# Editing a minibinder against Gordonia homocitrate synthase

A protein surface rich in carboxylates is costly to cover, because charged groups give up their surrounding water reluctantly. The site considered here, on homocitrate synthase from Gordonia, poses this problem: its strands and loops mix acidic side chains with nonpolar ones. Nothing here is measured, and all structures and effects on binding are a model's predictions.

Target sequence, possibly a single domain of the enzyme: MTISESIRSHAGLISRGEVSPLKDVPFHGAADAPITRRVLAGGDLFPEAEKRVVAHEMRAVSAAARDYCEPHVHDCPEINILLSLDRLVYEITLGDEVYEVEAPASIYIPAGLVHSANVIEGSGFFVAIIETADYVAKPPPAQAS

Starting minibinder, 72 residues: MIEVPVVVDGEEFRVPVPSEADAARYRDRLRERLEELLRDPNRVVAFITRDATLTFRRDEAGRLRATLRPNR

Backbone model:
Amino acid sequence: MTISESIRSHAGLISRGEVSPLKDVPFHGAADAPITRRVLAGGDLFPEAEKRVVAHEMRAVSAAARDYCEPHVHDCPEINILLSLDRLVYEITLGDEVYEVEAPASIYIPAGLVHSANVIEGSGFFVAIIETADYVAKPPPAQAS
Amino acid sequence: MIEVPVVVDGEEFRVPVPSEADAARYRDRLRERLEELLRDPNRVVAFITRDATLTFRRDEAGRLRATLRPNR
């Protein structure tokens, strides 16, 4: 947002986000489903916030949309938020555990925990808040003990 | 609350659900997830709904056990 020199404004603190397809995200494939992904903070957007915030908007997703997010890990914590005015169900994996989670819900993912998140069905929003401005995802570590 | 029978690998589980409508909604998903759990003995599977969490895992004898806990 460009602010004219004749007007002082905080409009630059407001963004509509940037559409960013799932297929361009590490450990994510294309989803054959009505999902719109927006980056709401991170990269060049609000760099002083030192957070990455993304939202997936789901519109009447069917079960065929599953499996676009592969297990991965981050070096920092992440919070996932599920919200819906109707019904939204997600498959959340945390380590070796699988959860089918109906919104509303939040999921705390500590640094180093292998995880994935895939919509099963419904309409609503998935929001991820990652405690670093730059998105870095790594493959799962080799299994220990 | 009602209990519905679910048969997996020849063993019957009585799964508590809030209503008959919920039983119909969950039936295919529940069977599908339980079959996945039979293929991976170390996996835990749970359904976290608005009111309760239904968790399935294997005990030390390898038998599938179900636990229902209220949320919050």

Each round edits the parent sequence, meaning the best design up to that point. Edits always refer to the binder.

## Round 1. R25K/R29L

Binder Arg25 and Arg29 lie in helix 1, with unknown contacts because the starting design cannot be placed reliably on the target. Given R25K/R29L, the variant is expected to bind less well than the parent sequence. It too lacks a dependable pose, so contacts cannot explain the decline.

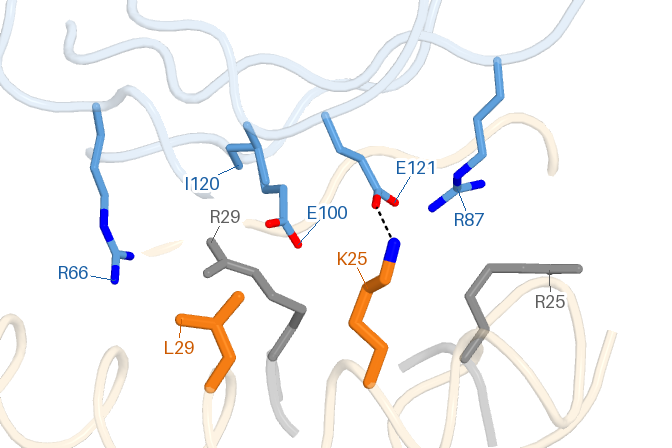
R25K/R29L, with old side chains in gray, new ones in orange, and target Arg66, Arg87, Glu100, Ile120 and Glu121 in blue. The close-ups each come from a single predicted structure, whose polar contacts are dashed; only those that persist from model to model count as bonds in the text.

## Round 2. I48R/R50K

These edits put a charge at binder Ile48, in strand 3, and exchange loop residue Arg50 for lysine; neither original has assignable contacts. In this model, the pair appears to leave the binder worse at binding the target. Placement remains uncertain, and neither edit can be blamed alone.

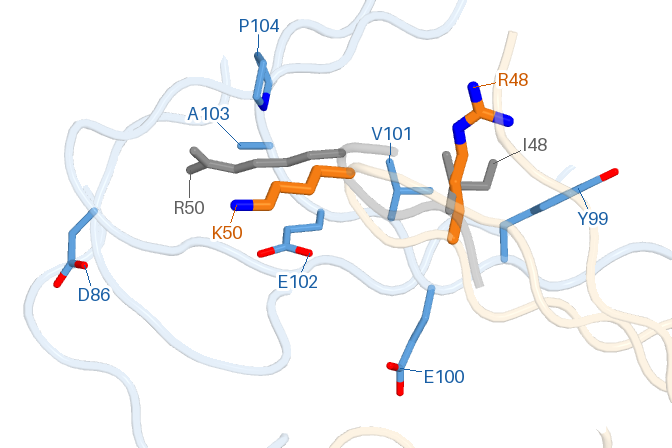
I48R/R50K with target Asp86 and Tyr99 through Pro104.

## Round 3. N42A/F47R

Binder Asn42, in a loop, becomes alanine, and Phe47, in strand 3, becomes arginine, again with no known partners. On this binder, the edits are predicted to loosen binding. No trustworthy pose emerges to suggest why, and the starting design remains the parent sequence.

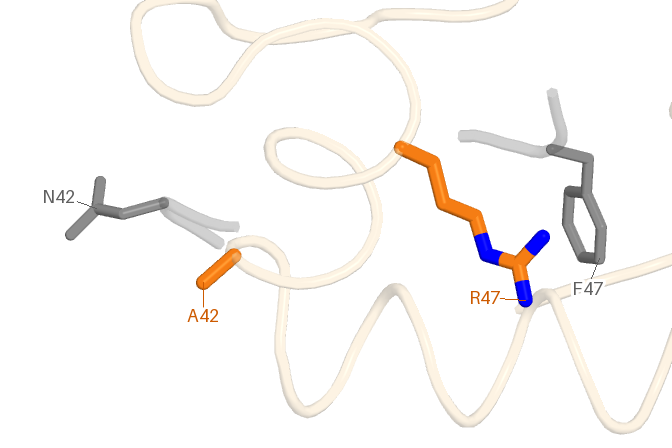
N42A/F47R, with the old binder laid onto the new pose and no target residue near enough to draw.

## Round 4. E32A/L37Y/I48V

Binder Glu32 and Leu37 in helix 1 change together with Ile48 in strand 3, all with undefined contacts. Against the parent sequence, E32A/L37Y/I48V likely wins on predicted binding, and it is carried forward.

The binder now has a well-defined pose. Its Tyr37 hydrogen-bonds to target Glu91 and Glu100 and rests against Glu91 and Val98. Binder Val48 pairs its backbone with those of target Glu100 and Glu102 and contacts Val101, while binder Ala32 has no lasting partner. Strand pairing supported by a helix contact plausibly settles the pose, although the edits share the credit.

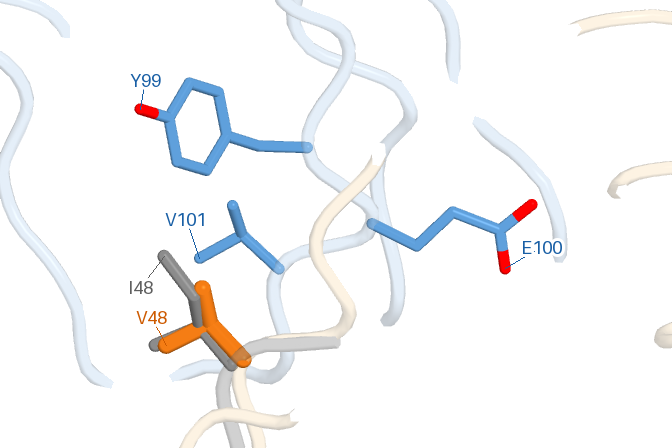
I48V with target Tyr99, Glu100 and Val101.

## Round 5. Y37N

Asparagine replaces binder Tyr37, which reaches target Glu91, Val98 and Glu100. Compared with the parent sequence, Y37N produces looser computed binding, and the pose becomes uncertain. Asparagine can also donate hydrogen bonds, but it probably lacks the reach and broad packing surface of tyrosine.

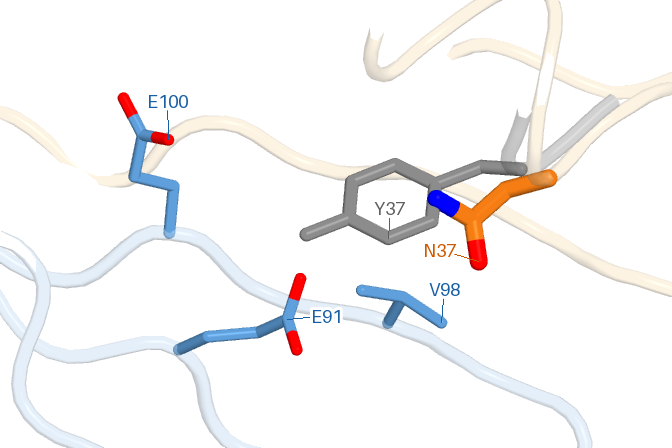
Y37N with target Glu91, Val98 and Glu100.

## Round 6. F47A/V48N/R50A

Binder Phe47 lies against target Glu100, and binder Val48 pairs with the target strand. Binder Arg50 forms a salt bridge with target Glu102 and hydrogen-bonds to the backbones of Asp86 and Ala103. Given F47A/V48N/R50A, the variant is expected to fall far short of the parent sequence in binding.

No reliable pose survives. Lost packing, lost charge pairing and the poor strand propensity of asparagine may all contribute.

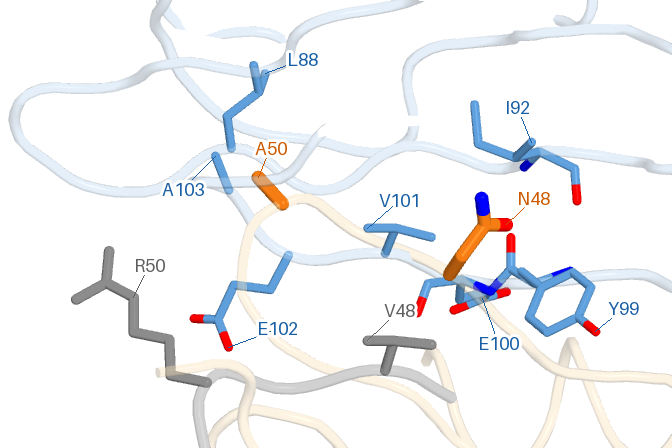
V48N/R50A, with the variant laid onto the earlier pose beside target Leu88, Ile92 and Tyr99 through Ala103.

## Round 7. V44A

Binder Val44, in strand 3, touches target Glu97 and shares backbone hydrogen bonding with Val98. In this model, V44A appears to leave the binder much worse at binding, with no secure placement. Alanine retains the backbone groups, so the loss suggests that valine's branched side chain matters, for packing or for keeping the strand extended.

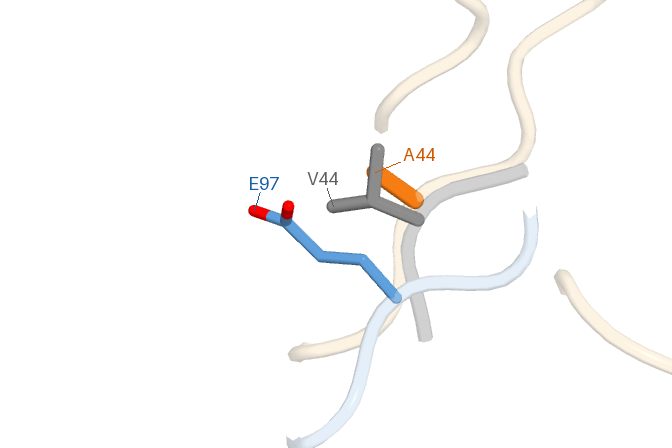
V44A with target Glu97.

## Round 8. V45L

The next residue along the binder strand, Val45, only grazes target Val98. With leucine here, the binder is predicted to hold the target more loosely. Its pose is no longer dependable. Leucine is larger but is not branched at the β-carbon, which may make it less suited to this strand.

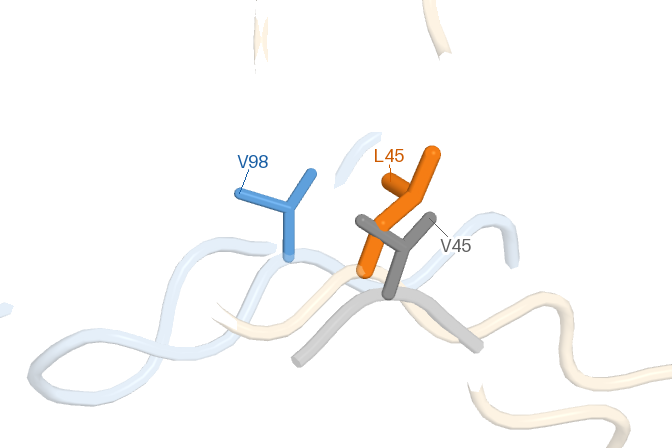
V45L with target Val98.

## Round 9. Y26E

Binder Tyr26, in helix 1, has no persistent contact with the target. Against the parent sequence, Y26E likely comes out ahead in modelled binding, and it is kept. The glutamate has no persistent contact either, so the interface does not explain the gain.

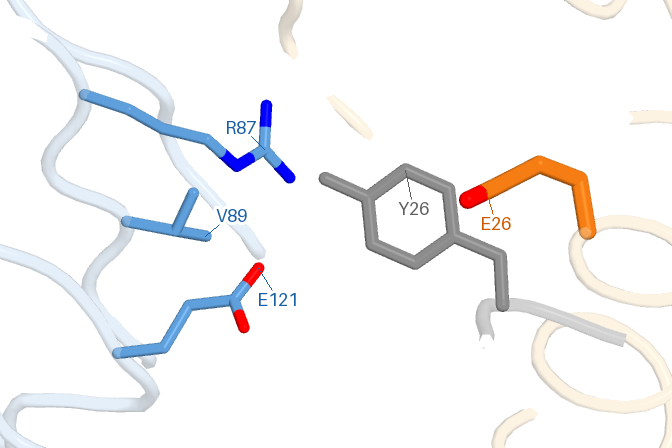
Y26E with target Arg87, Val89 and Glu121.

## Round 10. P70R

Binder Pro70 sits in strand 5 without a regular target partner. Compared with the parent sequence, P70R produces roughly equivalent predicted binding and is not adopted. The arginine finds no partner of its own. Binder Arg50 gains contacts with target Ala103 and Pro104, to no evident benefit.

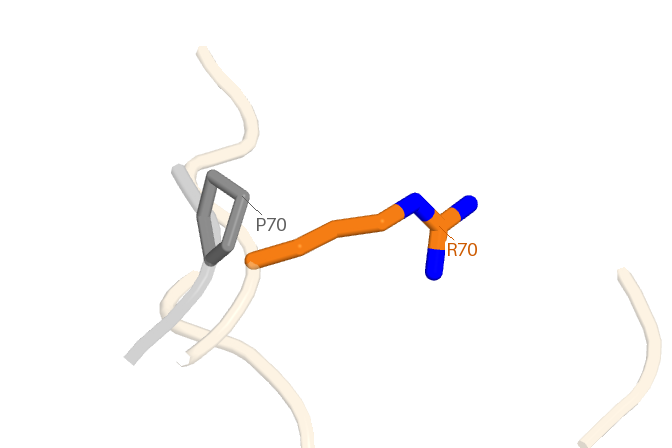
P70R, with no target residue near enough to draw.

## Round 11. V17A/E36R/V45I

Binder Val17 in strand 2 and Glu36 in helix 1 make no stable target contacts, while Val45 brushes target Val98. Given V17A/E36R/V45I, the variant is expected to bind far less well than the parent sequence.

Binder Arg36 lies near the like-charged target Arg66, binder Tyr37 loses its hold on target Glu100, and binder Ile45 still only brushes target Val98. Charge repulsion, or weaker packing within the binder at position 17, could contribute; this round alone cannot separate them.

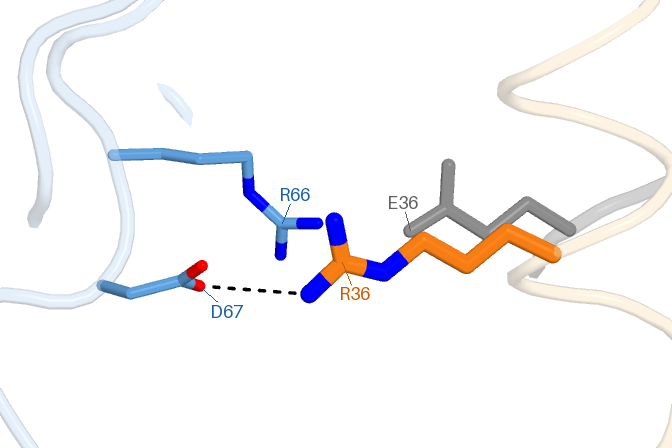
E36R with target Arg66 and Asp67.

## Round 12. P18A/V45I

V45I, at the marginal contact with target Val98, is now paired with an edit at binder Pro18, a loop residue without a steady partner. In this model, P18A/V45I appears to leave binding about the same, and the parent sequence stands.

The pose shifts. Binder Ala18 hydrogen-bonds through its backbone to target Arg87 and touches Val89 and Ile120, but binder Tyr37 loses its hydrogen bond to target Glu91. The gains and losses may cancel.

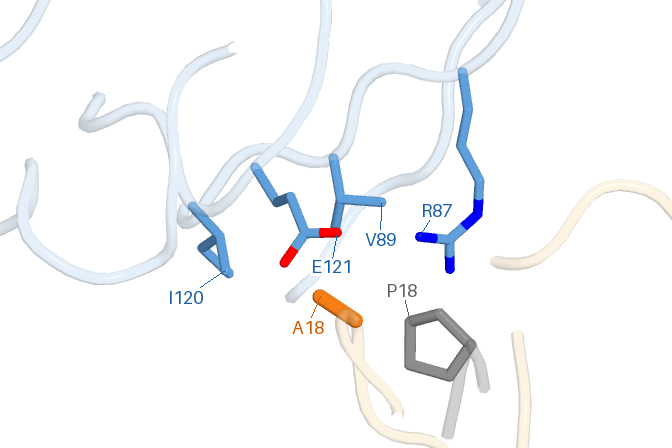
P18A, with the old binder laid onto the new pose beside target Arg87, Val89, Ile120 and Glu121.

## Round 13. E36R/V45I

Binder Glu36, which lacks a target partner, and Val45, which skims target Val98, now change with binder Val17 left intact. This variant is predicted to bind more tightly, and it becomes the parent sequence.

Binder Arg36 forms salt bridges with target Asp67 and Glu91. Binder Ile45 and Asn42 settle against target Val98, and binder Arg43 gains backbone pairing and a salt bridge with target Asp96. Arginine plausibly complements the acidic patch, while isoleucine adds bulk and keeps the β-branching that leucine lacks, though neither edit is tested alone. Round 11 differs only by V17A, which implicates that edit in the large loss there, perhaps through the binder's own fold.

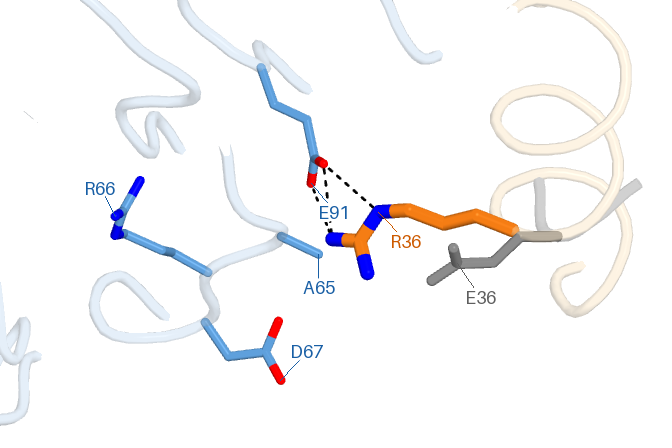
E36R with target Ala65, Arg66, Asp67 and Glu91.

## Round 14. P70R

P70R recurs on the new parent sequence, where binder Pro70 still has no regular target contact. Here it likely loses by a wide margin on predicted binding.

The arginine again stays unengaged, but binder Tyr37 parts from target Glu100, and binder Asn42 from target Val98. Because the same edit is neutral in round 10, its effect seems indirect and dependent on the surrounding sequence.

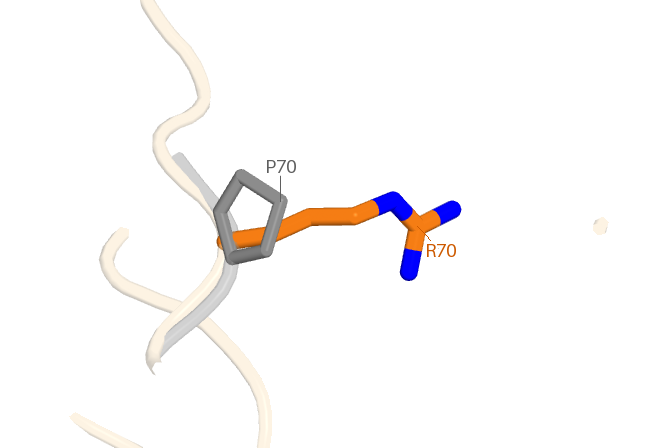
P70R, with no target residue within drawing distance.

## Round 15. V6F/E35L

Neither binder Val6, in strand 1, nor Glu35, in helix 1, consistently touches the target. Compared with the parent sequence, V6F/E35L produces tighter computed binding, and both edits are retained. The new residues also lack consistent target contacts. Better packing within the binder is possible, but the interface offers no explanation.

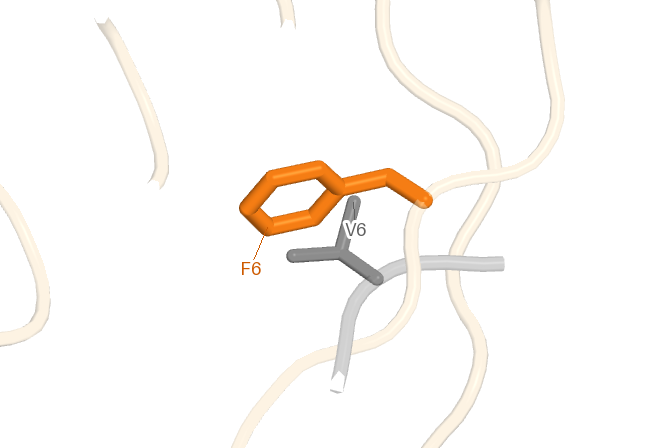
V6F, with no target residue close enough to show.

## Round 16. N42R/F47Y/V48Y

Binder Asn42, Phe47 and Val48 rest against target Val98, Glu100 and Val101, respectively, and Val48 also supplies backbone pairing. Given N42R/F47Y/V48Y, the variant is expected to trail the parent sequence by far in binding.

It cannot be placed with confidence. Each replacement is larger than the original, so crowding along the paired strands is a plausible cause.

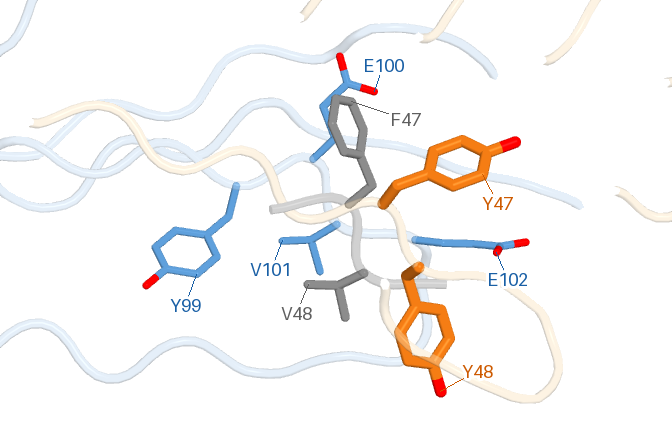
F47Y/V48Y, with the variant laid onto the earlier pose beside target Tyr99 through Glu102.

## Round 17. R33Y/R50N

Binder Arg33, in helix 1, forms salt bridges with target Glu91 and Glu100. Binder Arg50 engages target Glu102 and the backbones of Asp86 and Ala103. In this model, R33Y/R50N appears to leave the binder far poorer at binding.

The pose becomes unreliable. Neutral side chains probably cannot replace the charge pairing with these glutamates, although the cost of each edit is unknown.

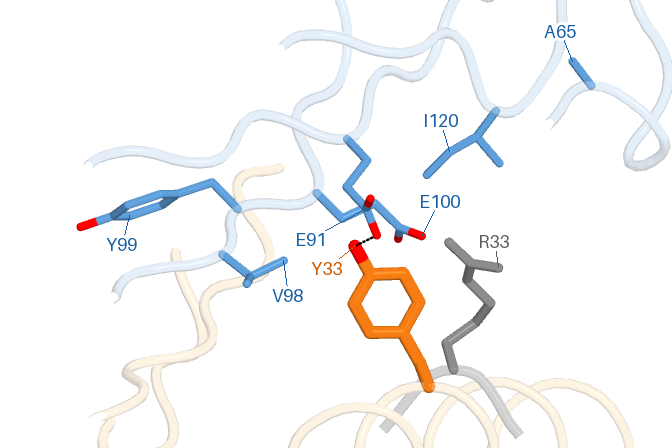
R33Y with target Ala65, Glu91, Val98, Tyr99, Glu100 and Ile120.

## Round 18. R33N/N42R/V48F

These edits replace binder Arg33, which bridges target Glu91 and Glu100, and binder Asn42 and Val48, which meet target Val98 and Val101. The resulting binder is predicted to bind much more loosely and has no settled pose. Lost salt bridges and an oversized residue at position 48 may both matter. N42R also appears in round 16, but its effect is not isolated in either.

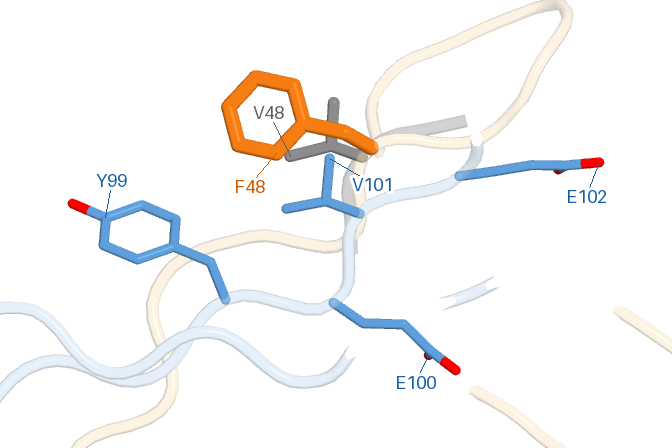
V48F with target Tyr99, Glu100, Val101 and Glu102.

## Round 19. V44H

Binder Val44 now contacts target Glu97 and Tyr99 while pairing with the backbone of Val98. Against the parent sequence, V44H likely loses heavily on modelled binding.

Histidine keeps the backbone pairing and the contact with target Glu97, but not that with Tyr99. Binder Arg43 loses its backbone bond to target Asp96, and binder Arg33 its salt bridge to target Glu91. Together with V44A, this suggests that the position needs a compact, β-branched, nonpolar side chain.

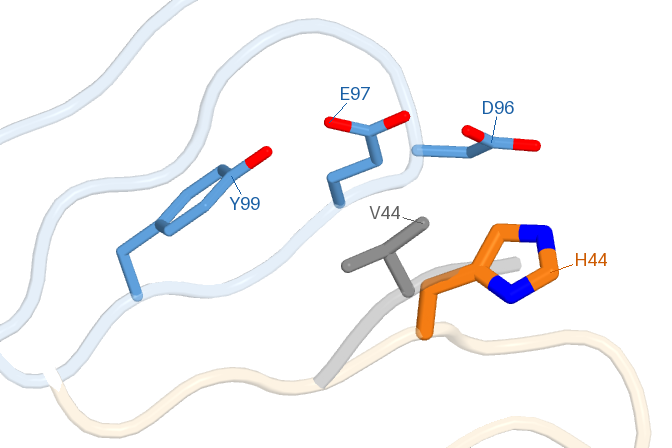
V44H with target Asp96, Glu97 and Tyr99.

## The resulting design

The best design comes from round 15 and carries V6F/Y26E/E32A/E35L/E36R/L37Y/V45I/I48V. It is predicted to bind far better than the starting design, with a confidently modelled interface.

Final sequence: MIEVPFVVDGEEFRVPVPSEADAARERDRLRARLLRYLRDPNRVIAFVTRDATLTFRRDEAGRLRATLRPNR

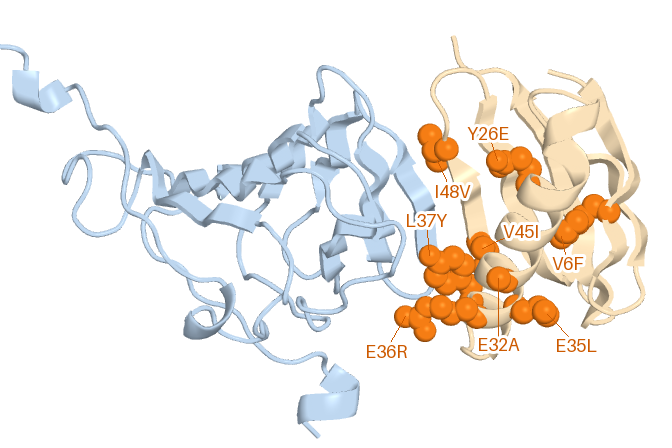
The whole final complex, with the target in pale blue, the binder in pale orange and side chains that differ from the start as orange spheres.

## What the predictions favor

The predictions favor a binder strand running along target Asp96 through Glu102, paired through the backbones of binder Arg43, Val44, Ala46 and Val48. Nonpolar, β-branched side chains suit this strand: valine at 44, isoleucine or valine at 45, and valine at 48. The evidence is most direct at position 44. Binder Phe47 adds packing against target Glu100.

Around the strand, the predictions favor long side chains that can reach the target's carboxylates. Binder Tyr37 hydrogen-bonds to target Glu91 and Glu100 while covering Val98. In the final model, helix 1 of the binder presents Arg29 to target Glu121, Arg33 to target Glu91 and Glu100, and Arg36 to target Asp67. Binder Arg43 and Arg50 flank the strand, forming salt bridges with target Asp96 and Glu102, respectively.

The predictions disfavor alanine or histidine at binder position 44, leucine at 45 and asparagine at 37. They also disfavor combinations that remove binder Arg33 or Arg50, or that put a polar or aromatic residue at 48. Positions without target contacts also call for care, since V17A and P70R each bring a large predicted loss in a binder carrying E36R/V45I.